# Mutating a minibinder against a Spirosoma transcriptional regulator

The target is a transcriptional regulator from Spirosoma, or possibly one domain of it.

Target sequence: MSYDPHDRFRAAVRQLCRLPDTASALDITQAFVEVRTEMHCLLDSVEDDDVVPYIPAGRLVEEICKTELVAYLEGDDSALWRLRNKVKQAAKLLP

Starting binder sequence: NRPRTTSPEEEARRFRETMDRVRRELREEGLPDYAELGEQVFQGAEAAFRAGEANYAFLAYQTVIDIFRLLLERARQ

The predicted pose of the binder on its target:
């Protein structure tokens, strides 16, 4: 399997977005942990001089963690849609 | 002078202790389902650590703890 951190992050995003409507809060949270972990691994893999184009994606993942994920886990079912859309948006922000 | 680094096993133990504390606090706030969720996700990071993926495992440990601390903070308002 590829070790490319860009491919790993995109795969984590796809896995989260592919979860069925019957997915549990456990499944959603576990998949989001993978997305955040792979984003941090990707940021670690980029040289300091080249990191700036990645920052918008990293910030968006952190914002999702603090807002949509928390709202979803507190019972706001509509937050799941926003979470999935914004995670896809983070993948599109990568250079 | 003594070494200034800690071993990977000691770091993993510290993450486990922190996660155990967060899980106890979640149960105390009436959130036992989230405490169990936290343990299950943390076990995945432990499996990655045992498989030799130490950097991934430590970033996953940090992520799990950060998310569940955030939930705990929100529960306490």
């Amino acid at each position: 399997m590829s070790y490319d951190p860009h491919d790993r992050f995109r795969a984590a995003v796809r896995q989260l977005c592919r979860l069925p409507d019957t997915a549990s809060a456990l499944d959603i949270t576990q998949a989001f942990v993978e997305v955040r972990t792979e984003m941090h691994c990707l940021l670690d893999s980029v040289e300091d001089d080249d990191v700036v184009p990645y920052i918008p994606a990293g910030r968006l993942v952190e914002e999702i963690c603090k807002t949509e994920l928390v709202a979803y886990l507190e019972g706001d079912d509509s937050a799941l849609w926003r979470l999935r859309n914004k995670v896809k948006q983070a993948a599109k922000l990568l250079p | 002078n003594r070494p200034r680094t800690t071993s990977p096993e000691e770091e993993a133990r510290r993450f486990r202790e922190t996660m155990d504390r967060v899980r106890r606090e979640l149960r105390e706030e009436g959130l036992p389902d989230y405490a169990e969720l936290g343990e299950q996700v943390f076990q995945g990071a432990e499996a990655a650590f045992r498989a030799g993926e130490a950097n991934y495992a430590f970033l996953a440990y940090q992520t799990v703890i950060d998310i569940f601390r955030l939930l705990l903070e929100r529960a306490r308002q």

Nothing here has been tested in the laboratory: all structures and effects on binding are a model's predictions.

## Design 1: T63Y and R74K

Together, T63Y and R74K are predicted to be very harmful compared with the parent sequence, which is the starting binder. In the parent, Thr63 on helix 3 packs against target Val33 and Arg36 and hydrogen-bonds to that arginine. Further along the helix, binder Arg74 touches target Val70 and forms a salt bridge with target Glu74. The mutant cannot be placed confidently on the target. Lysine keeps the positive charge, so the bulky tyrosine is the likelier culprit.

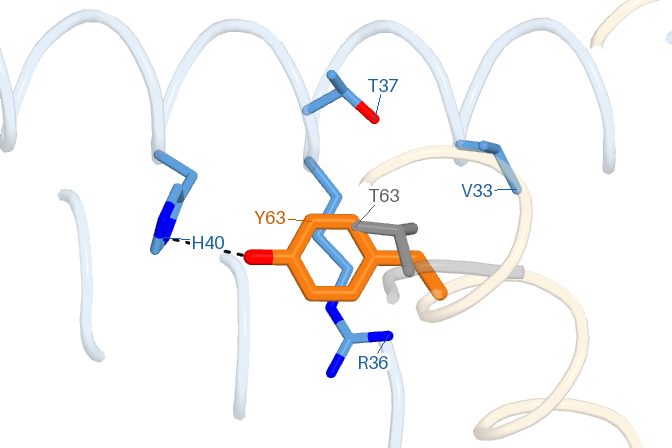
T63Y near target Val33, Arg36, Thr37 and His40, with the old side chain in gray, the new one in orange and target residues in blue. Here and below, any dashes link polar atoms that lie close in one sampled model; the text goes by what most predictions agree on, which may be fewer bonds.

## Design 2: N55R and V64L

The pair N55R and V64L is predicted to be harmless but no improvement, so the parent sequence stays. Binder Asn55 only grazes target Asp44, whereas the longer, positive arginine forms a salt bridge with it. Meanwhile, Leu64 loses the hold that Val64 has on target Val33, and binder Tyr34 and Ile67 give up some packing. Binder Glu36 gains contact with target Leu26. Gains and losses may simply cancel.

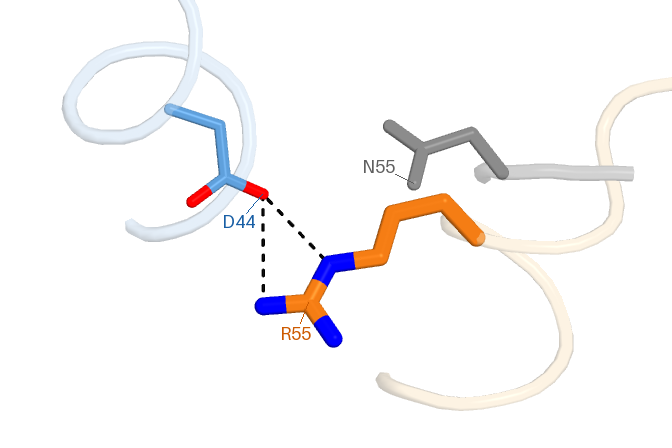
N55R beside target Asp44.

## Design 3: T63W and R74K

With T63W and R74K, the binder is predicted to bind much worse. No reliable complex emerges, so the new contacts are unknown. Tryptophan is the largest side chain, and it probably cannot fit where threonine nestles against target Val33 and Arg36.

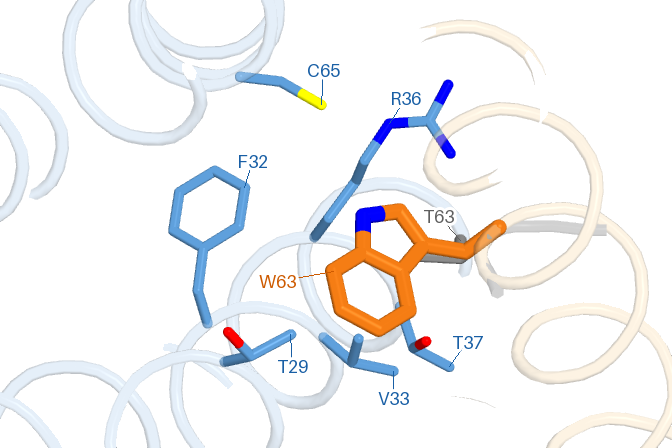
T63W laid onto the parent's pose, among target Thr29, Phe32, Val33, Arg36, Thr37 and Cys65.

## Design 4: T63H and F68Y

The design carrying T63H and F68Y comes out far behind in the prediction. Again its position on the target is uncertain. Binder Phe68 only brushes target Thr29 in the parent, and tyrosine adds just a hydroxyl. Suspicion falls more on histidine, another ring at position 63, this time with Arg74 intact.

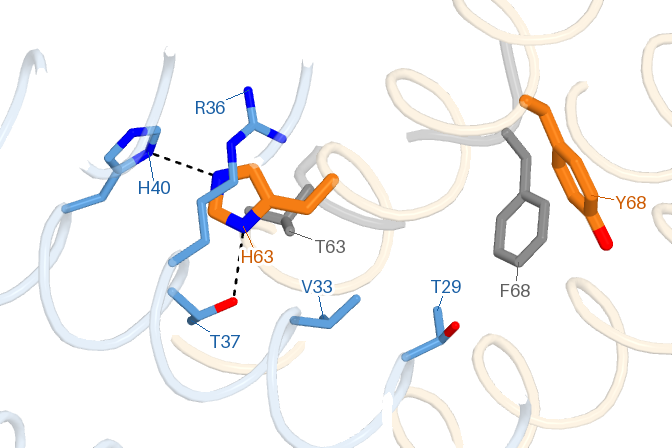
T63H and F68Y with target Thr29, Val33, Arg36, Thr37 and His40.

## Design 5: T63K and R74T

Combining T63K with R74T is predicted to do great harm. The model finds no convincing arrangement, and either mutation could be responsible. Lys63 would bring a long, positive side chain next to target Arg36, while the short, neutral Thr74 cannot form the salt bridge to target Glu74.

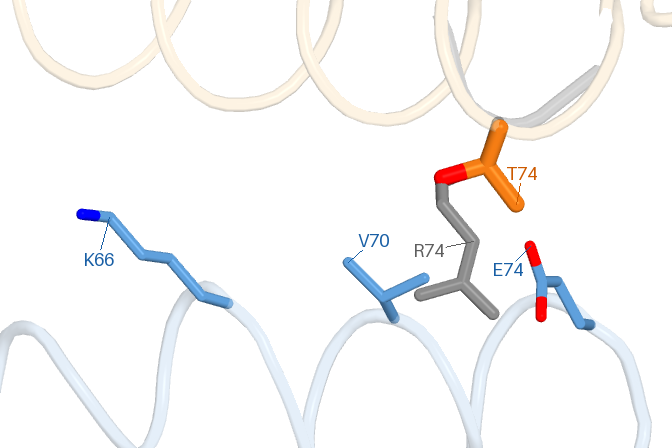
R74T laid onto the parent's pose, near target Lys66, Val70 and Glu74.

## Design 6: Q40E and L71R

Q40E with L71R comes out far ahead in the prediction, and this design becomes the parent sequence. On binder helix 2, Gln40 scarcely reaches target Leu26, but Glu40 packs against it. On helix 3, Leu71 lies against target Val70 and Leu73, whereas Arg71 rests on target Glu74, a plausible neighbor for a positive side chain.

The surrounding packing shifts too. Binder Leu37 trades target Thr29 for Ala25, and binder Leu70 picks up target Cys65 as binder Ile67 lets go of Cys65 and Phe32. The gain may reflect how both helices settle, and it cannot be assigned to either mutation.

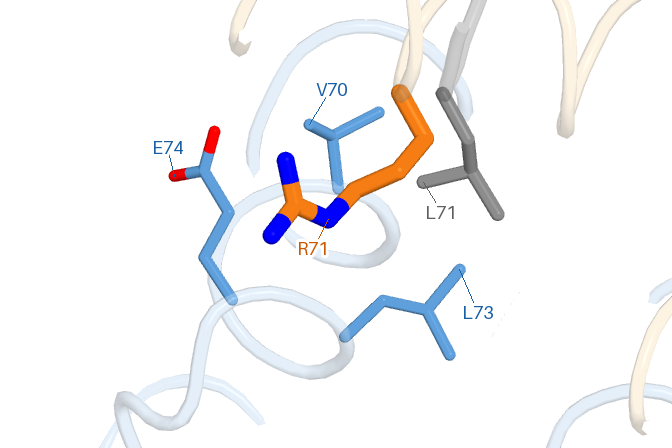
L71R with target Val70, Leu73 and Glu74.

## Design 7: N55G and L59A

This design, with N55G and L59A, is predicted to bind worse than the new parent. Binder position 55 has no lasting target contact before or after. Binder Leu59 covers target His40 and Cys41, but alanine reaches only the histidine. That lost packing may explain the drop, although a flexible glycine could also loosen helix 3.

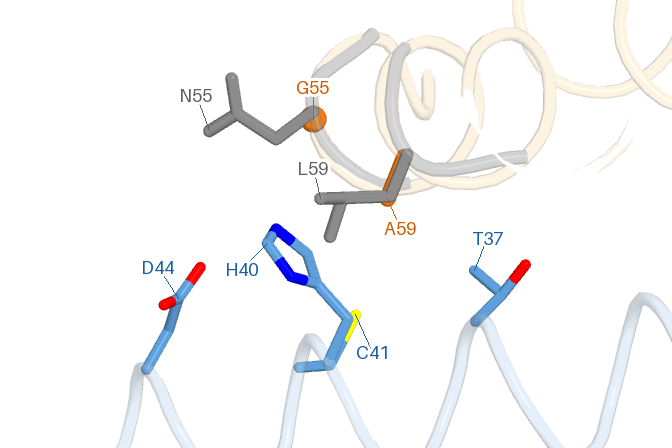
L59A and N55G near target Thr37, His40, Cys41 and Asp44.

## Design 8: Y56F and R74K

The mutations Y56F and R74K are jointly predicted to be harmful. Binder Phe56 packs on target Thr37 and Glu38 just as tyrosine does. It lacks the hydroxyl, however, which could matter on this acidic patch: in the starting binder, Tyr56 hydrogen-bonds to target Glu34. Binder Lys74 still touches target Glu74 but loses both the salt bridge and the contact with target Val70. Either chemically modest change could contribute.

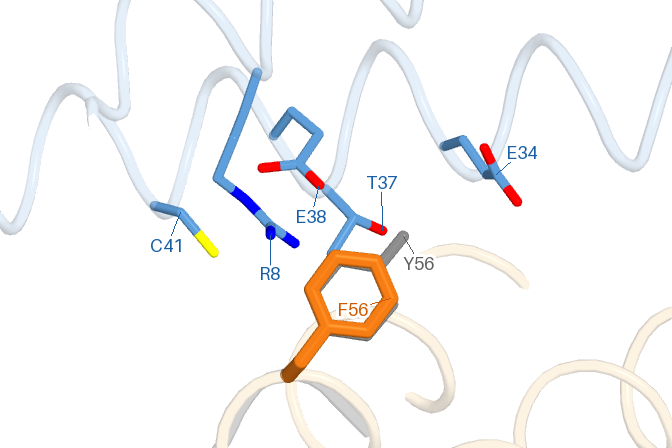
Y56F among target Arg8, Glu34, Thr37, Glu38 and Cys41.

## Design 9: R69E and R74K

Binding is predicted to be much worse with R69E and R74K. Binder position 69 makes no persistent target contact with either charge. Lys74 loses target Val70 but keeps the salt bridge to target Glu74, and binder Arg71 forms one as well. These contacts do not explain so large a drop. The charge reversal at position 69 might act indirectly, through the binder's own fold.

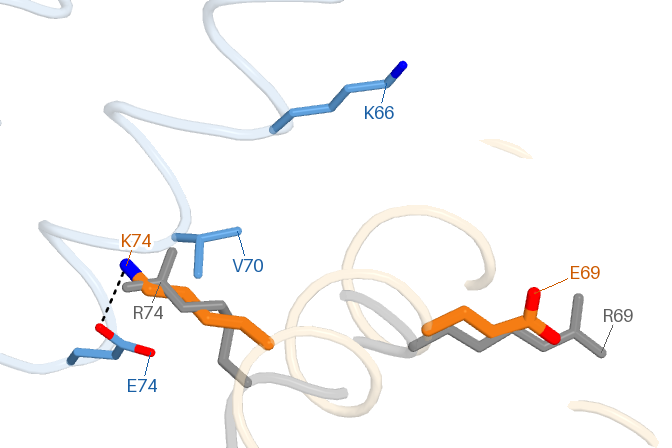
R74K and R69E with target Lys66, Val70 and Glu74.

## Design 10: Y56F and L59V

Y56F paired with L59V comes out far behind in the prediction. Binder Phe56 again preserves the packing on target Thr37 and Glu38. Val59 keeps target His40 but exchanges Cys41 for Thr37, while binder Ile67 regains target Cys65. Like alanine, valine falls short of Cys41, and its branched shape suits a helix less well than leucine. The missing hydroxyl at position 56 may add to the cost.

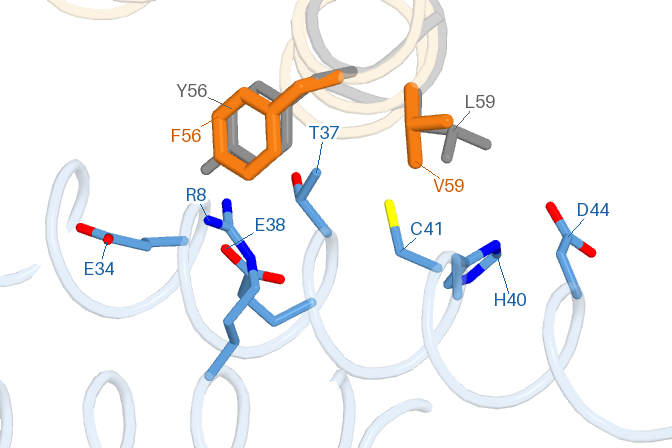
Y56F and L59V near target Glu34, Thr37, Glu38, His40 and Cys41.

## Design 11: V41A and R74G

For V41A and R74G, the predicted effect is severely harmful. In the parent, Val41 on helix 2 packs against target Thr29 and Gln30, and Arg74 on helix 3 contacts target Val70 and Glu74. The mutant has no dependable pose. Trimming both side chains plausibly removes support from both helices at once.

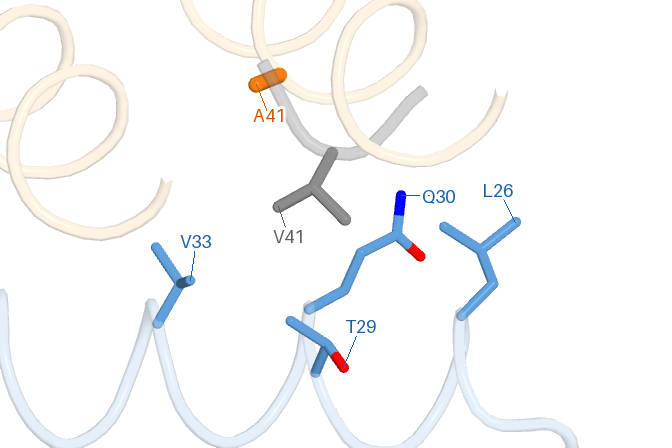
V41A laid onto the parent's pose, near target Leu26, Thr29, Gln30 and Val33.

## Design 12: A45P and R71L

A45P and R71L together are predicted to be helpful, giving a new parent sequence that also retains Glu40. The restored Leu71 packs on target Leu73, a good hydrophobic match, in place of arginine's contact with target Glu74. Binder Ala60 gains target Thr37, and binder Phe68 leaves target Thr29.

Neither alanine nor proline at binder position 45 has a steady target contact. Proline tends to bend a helix, so it may alter how helix 2 sits, though its effect is not isolated. Arg71 is evidently not required to stay ahead of the starting binder in the prediction.

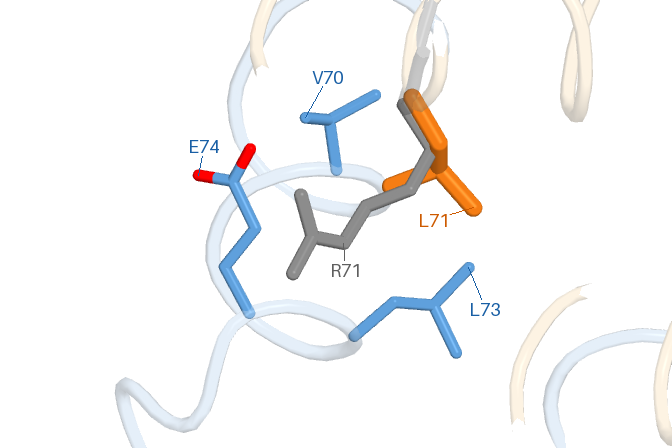
R71L beside target Val70, Leu73 and Glu74.

## Design 13: E40D and L59F

With E40D and L59F, predicted binding is essentially unchanged, and the parent is kept. The shorter Asp40 still packs on target Leu26. Binder Phe59 holds target His40 and Cys41 and extends to Asp44. This position appears to have room for a larger hydrophobic side chain, though the added reach brings no net gain here.

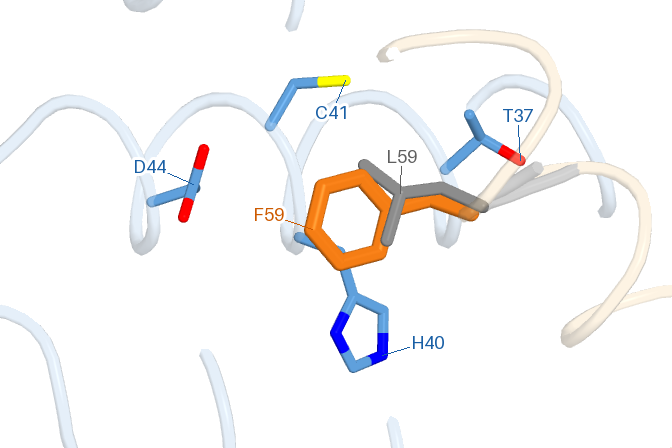
L59F with target Thr37, His40, Cys41 and Asp44.

## Design 14: Q62I and L71V

Q62I plus L71V comes out level with the parent in the prediction and is not carried forward. Binder position 62 only skims target Arg36, whether polar or hydrophobic. Val71 nearly loses touch with target Leu73, and binder Arg74 stops packing on target Glu74. Some loosening at this end of helix 3 seems tolerable.

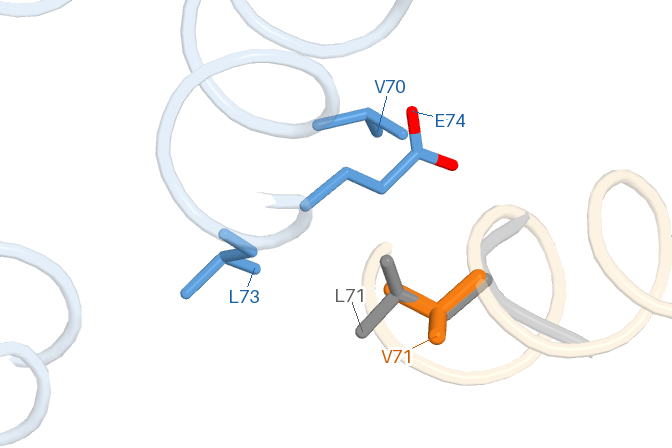
L71V near target Val70, Leu73 and Glu74.

## Design 15: Q62E and T63N

The combination of Q62E and T63N is predicted to be harmless, without displacing the parent. Binder Glu62 loses glutamine's faint contact with target Arg36. Asn63 gives up target Val33 but keeps the packing and hydrogen bond with Arg36, and it also hydrogen-bonds to target Thr37. Binder Leu59, Asp66 and Leu70 each shed some packing, including Leu59's on target Cys41. Asparagine probably fits where the rings and lysine seem not to because, like threonine, it is compact, neutral and polar.

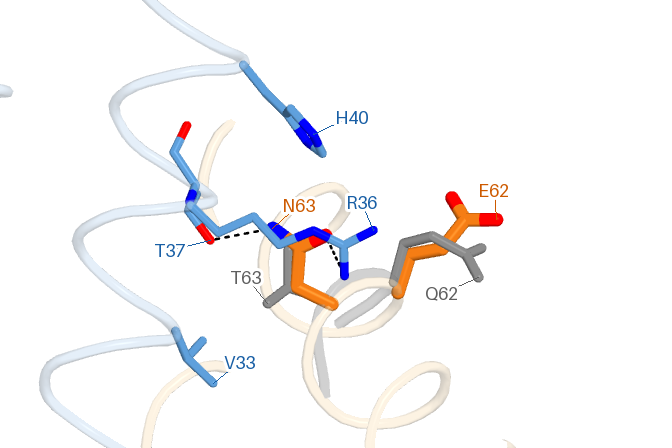
T63N and Q62E with target Val33, Arg36, Thr37 and His40.

## Design 16: T63P and L71D

Introducing T63P and L71D leaves the binder predicted to bind far worse. The model cannot settle on a complex. Although small, proline cannot reproduce threonine's side-chain hydrogen bonding and may kink helix 3 in the middle of the interface. Asp71 would put a negative charge beside hydrophobic target Leu73 and acidic Glu74. Both are plausible causes.

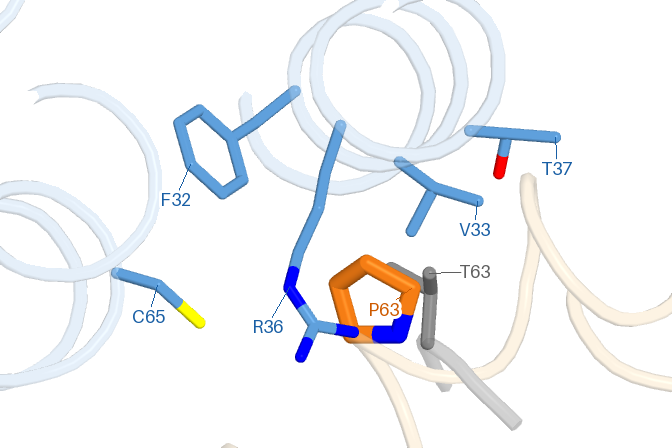
T63P laid onto the parent's pose, among target Phe32, Val33, Arg36, Thr37 and Cys65.

## Design 17: L70Q and L71Y

The L70Q and L71Y design comes out behind in the prediction. Binder Leu70 spans target Cys65, Lys66 and Val70, whereas polar glutamine retains only Lys66. Binder Tyr71 keeps target Leu73 and adds Glu74. Since position 71 stays engaged, the lost hydrophobic packing at position 70 is the likelier explanation.

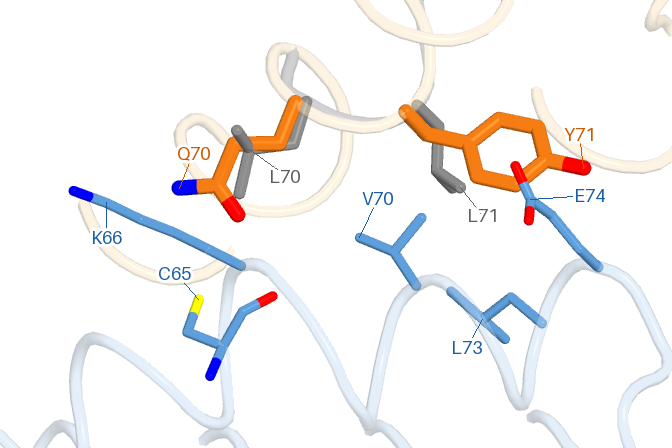
L70Q and L71Y with target Cys65, Lys66, Val70, Leu73 and Glu74.

## Design 18: L37E and I67M

L37E alongside I67M is predicted to be highly harmful. Binder Leu37 packs on target Ala25 and Leu26, but glutamate only grazes Ala25. Binder Met67 keeps isoleucine's contact with target Leu69 and also reaches Thr29 and Val33. Elsewhere, binder Tyr56, Leu70 and Arg74 lose packing on target Glu38, Val70 and Glu74, respectively. A charge may be poorly suited to the hydrophobic patch, or methionine may shift helix 3.

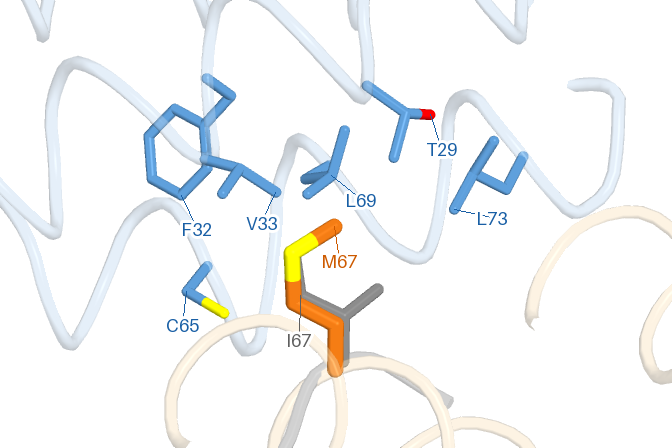
I67M among target Thr29, Phe32, Val33, Cys65, Leu69 and Leu73.

## Design 19: Y34L and R74K

Predicted binding is about the same with Y34L and R74K, so the parent remains. Binder Tyr34 hydrogen-bonds to the backbone of target Leu73, while leucine has no hydroxyl and hardly touches that residue. Binder Lys74 keeps the salt bridge to target Glu74 but loses its packing, and binder Leu71 takes up target Val70. Lysine is tolerated in this setting, which suggests that its partner mutations account for much of the harm in earlier designs.

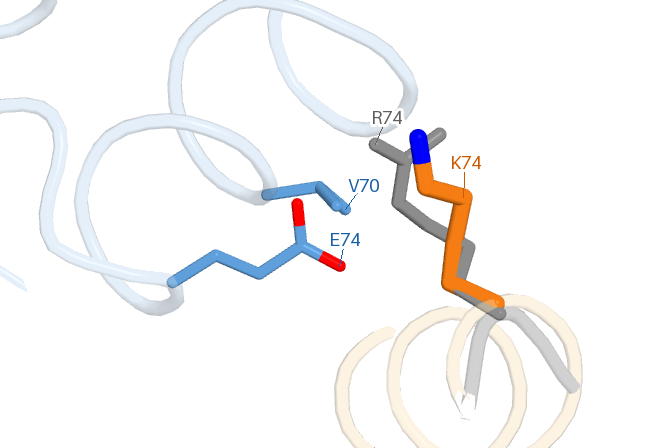
R74K beside target Val70 and Glu74.

## The final sequence and what the target favors

The best binder overall is design 12. It differs from the start by Q40E and A45P, since position 71 is back to leucine. It is predicted to bind much better than the starting binder, and its interface is modelled with confidence.

Final binder sequence: NRPRTTSPEEEARRFRETMDRVRRELREEGLPDYAELGEEVFQGPEAAFRAGEANYAFLAYQTVIDIFRLLLERARQ

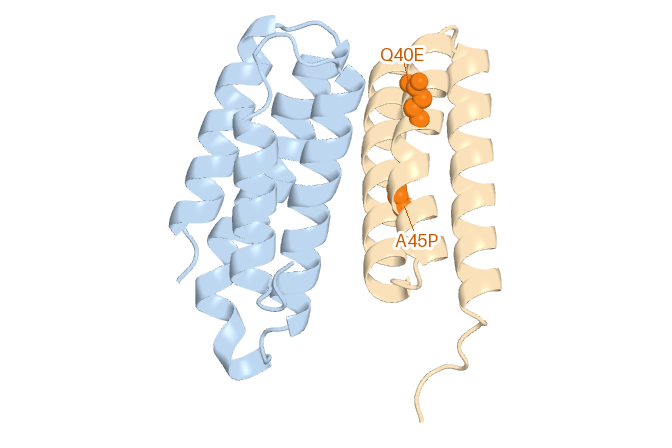
The final complex, with the target in pale blue, the binder in pale orange and the side chains that differ from the start as orange spheres.

The predictions favor a compact, neutral hydrogen-bonding residue at binder position 63, facing target Arg36, with binder Asp66 forming a salt bridge to the same arginine. Elsewhere on helix 3, they favor tyrosine at 56 near target Glu34, Thr37 and Glu38, leucine or phenylalanine at 59 over target His40 and Cys41, and leucine at 70 against target Cys65, Lys66 and Val70. Binder Val64 and Ile67 add packing on target Val33 and Leu69. Position 71 is more permissive, with leucine in the best design, while position 74 suits a positive side chain opposite target Glu74.

On helix 2, the favored combination has Leu37 against target Ala25 and Leu26, glutamate or aspartate at 40 beside target Leu26, Val41 on target Thr29, and Pro45 without direct contact.

Because every design pairs mutations, these preferences are inferences. The predictions argue against rings, lysine or proline at binder position 63, smaller side chains at 59, and polar or charged replacements for Leu37 and Leu70. They also discourage removing the hydroxyl of Tyr56, stripping the charge from position 74, and placing an acid at 69 or 71.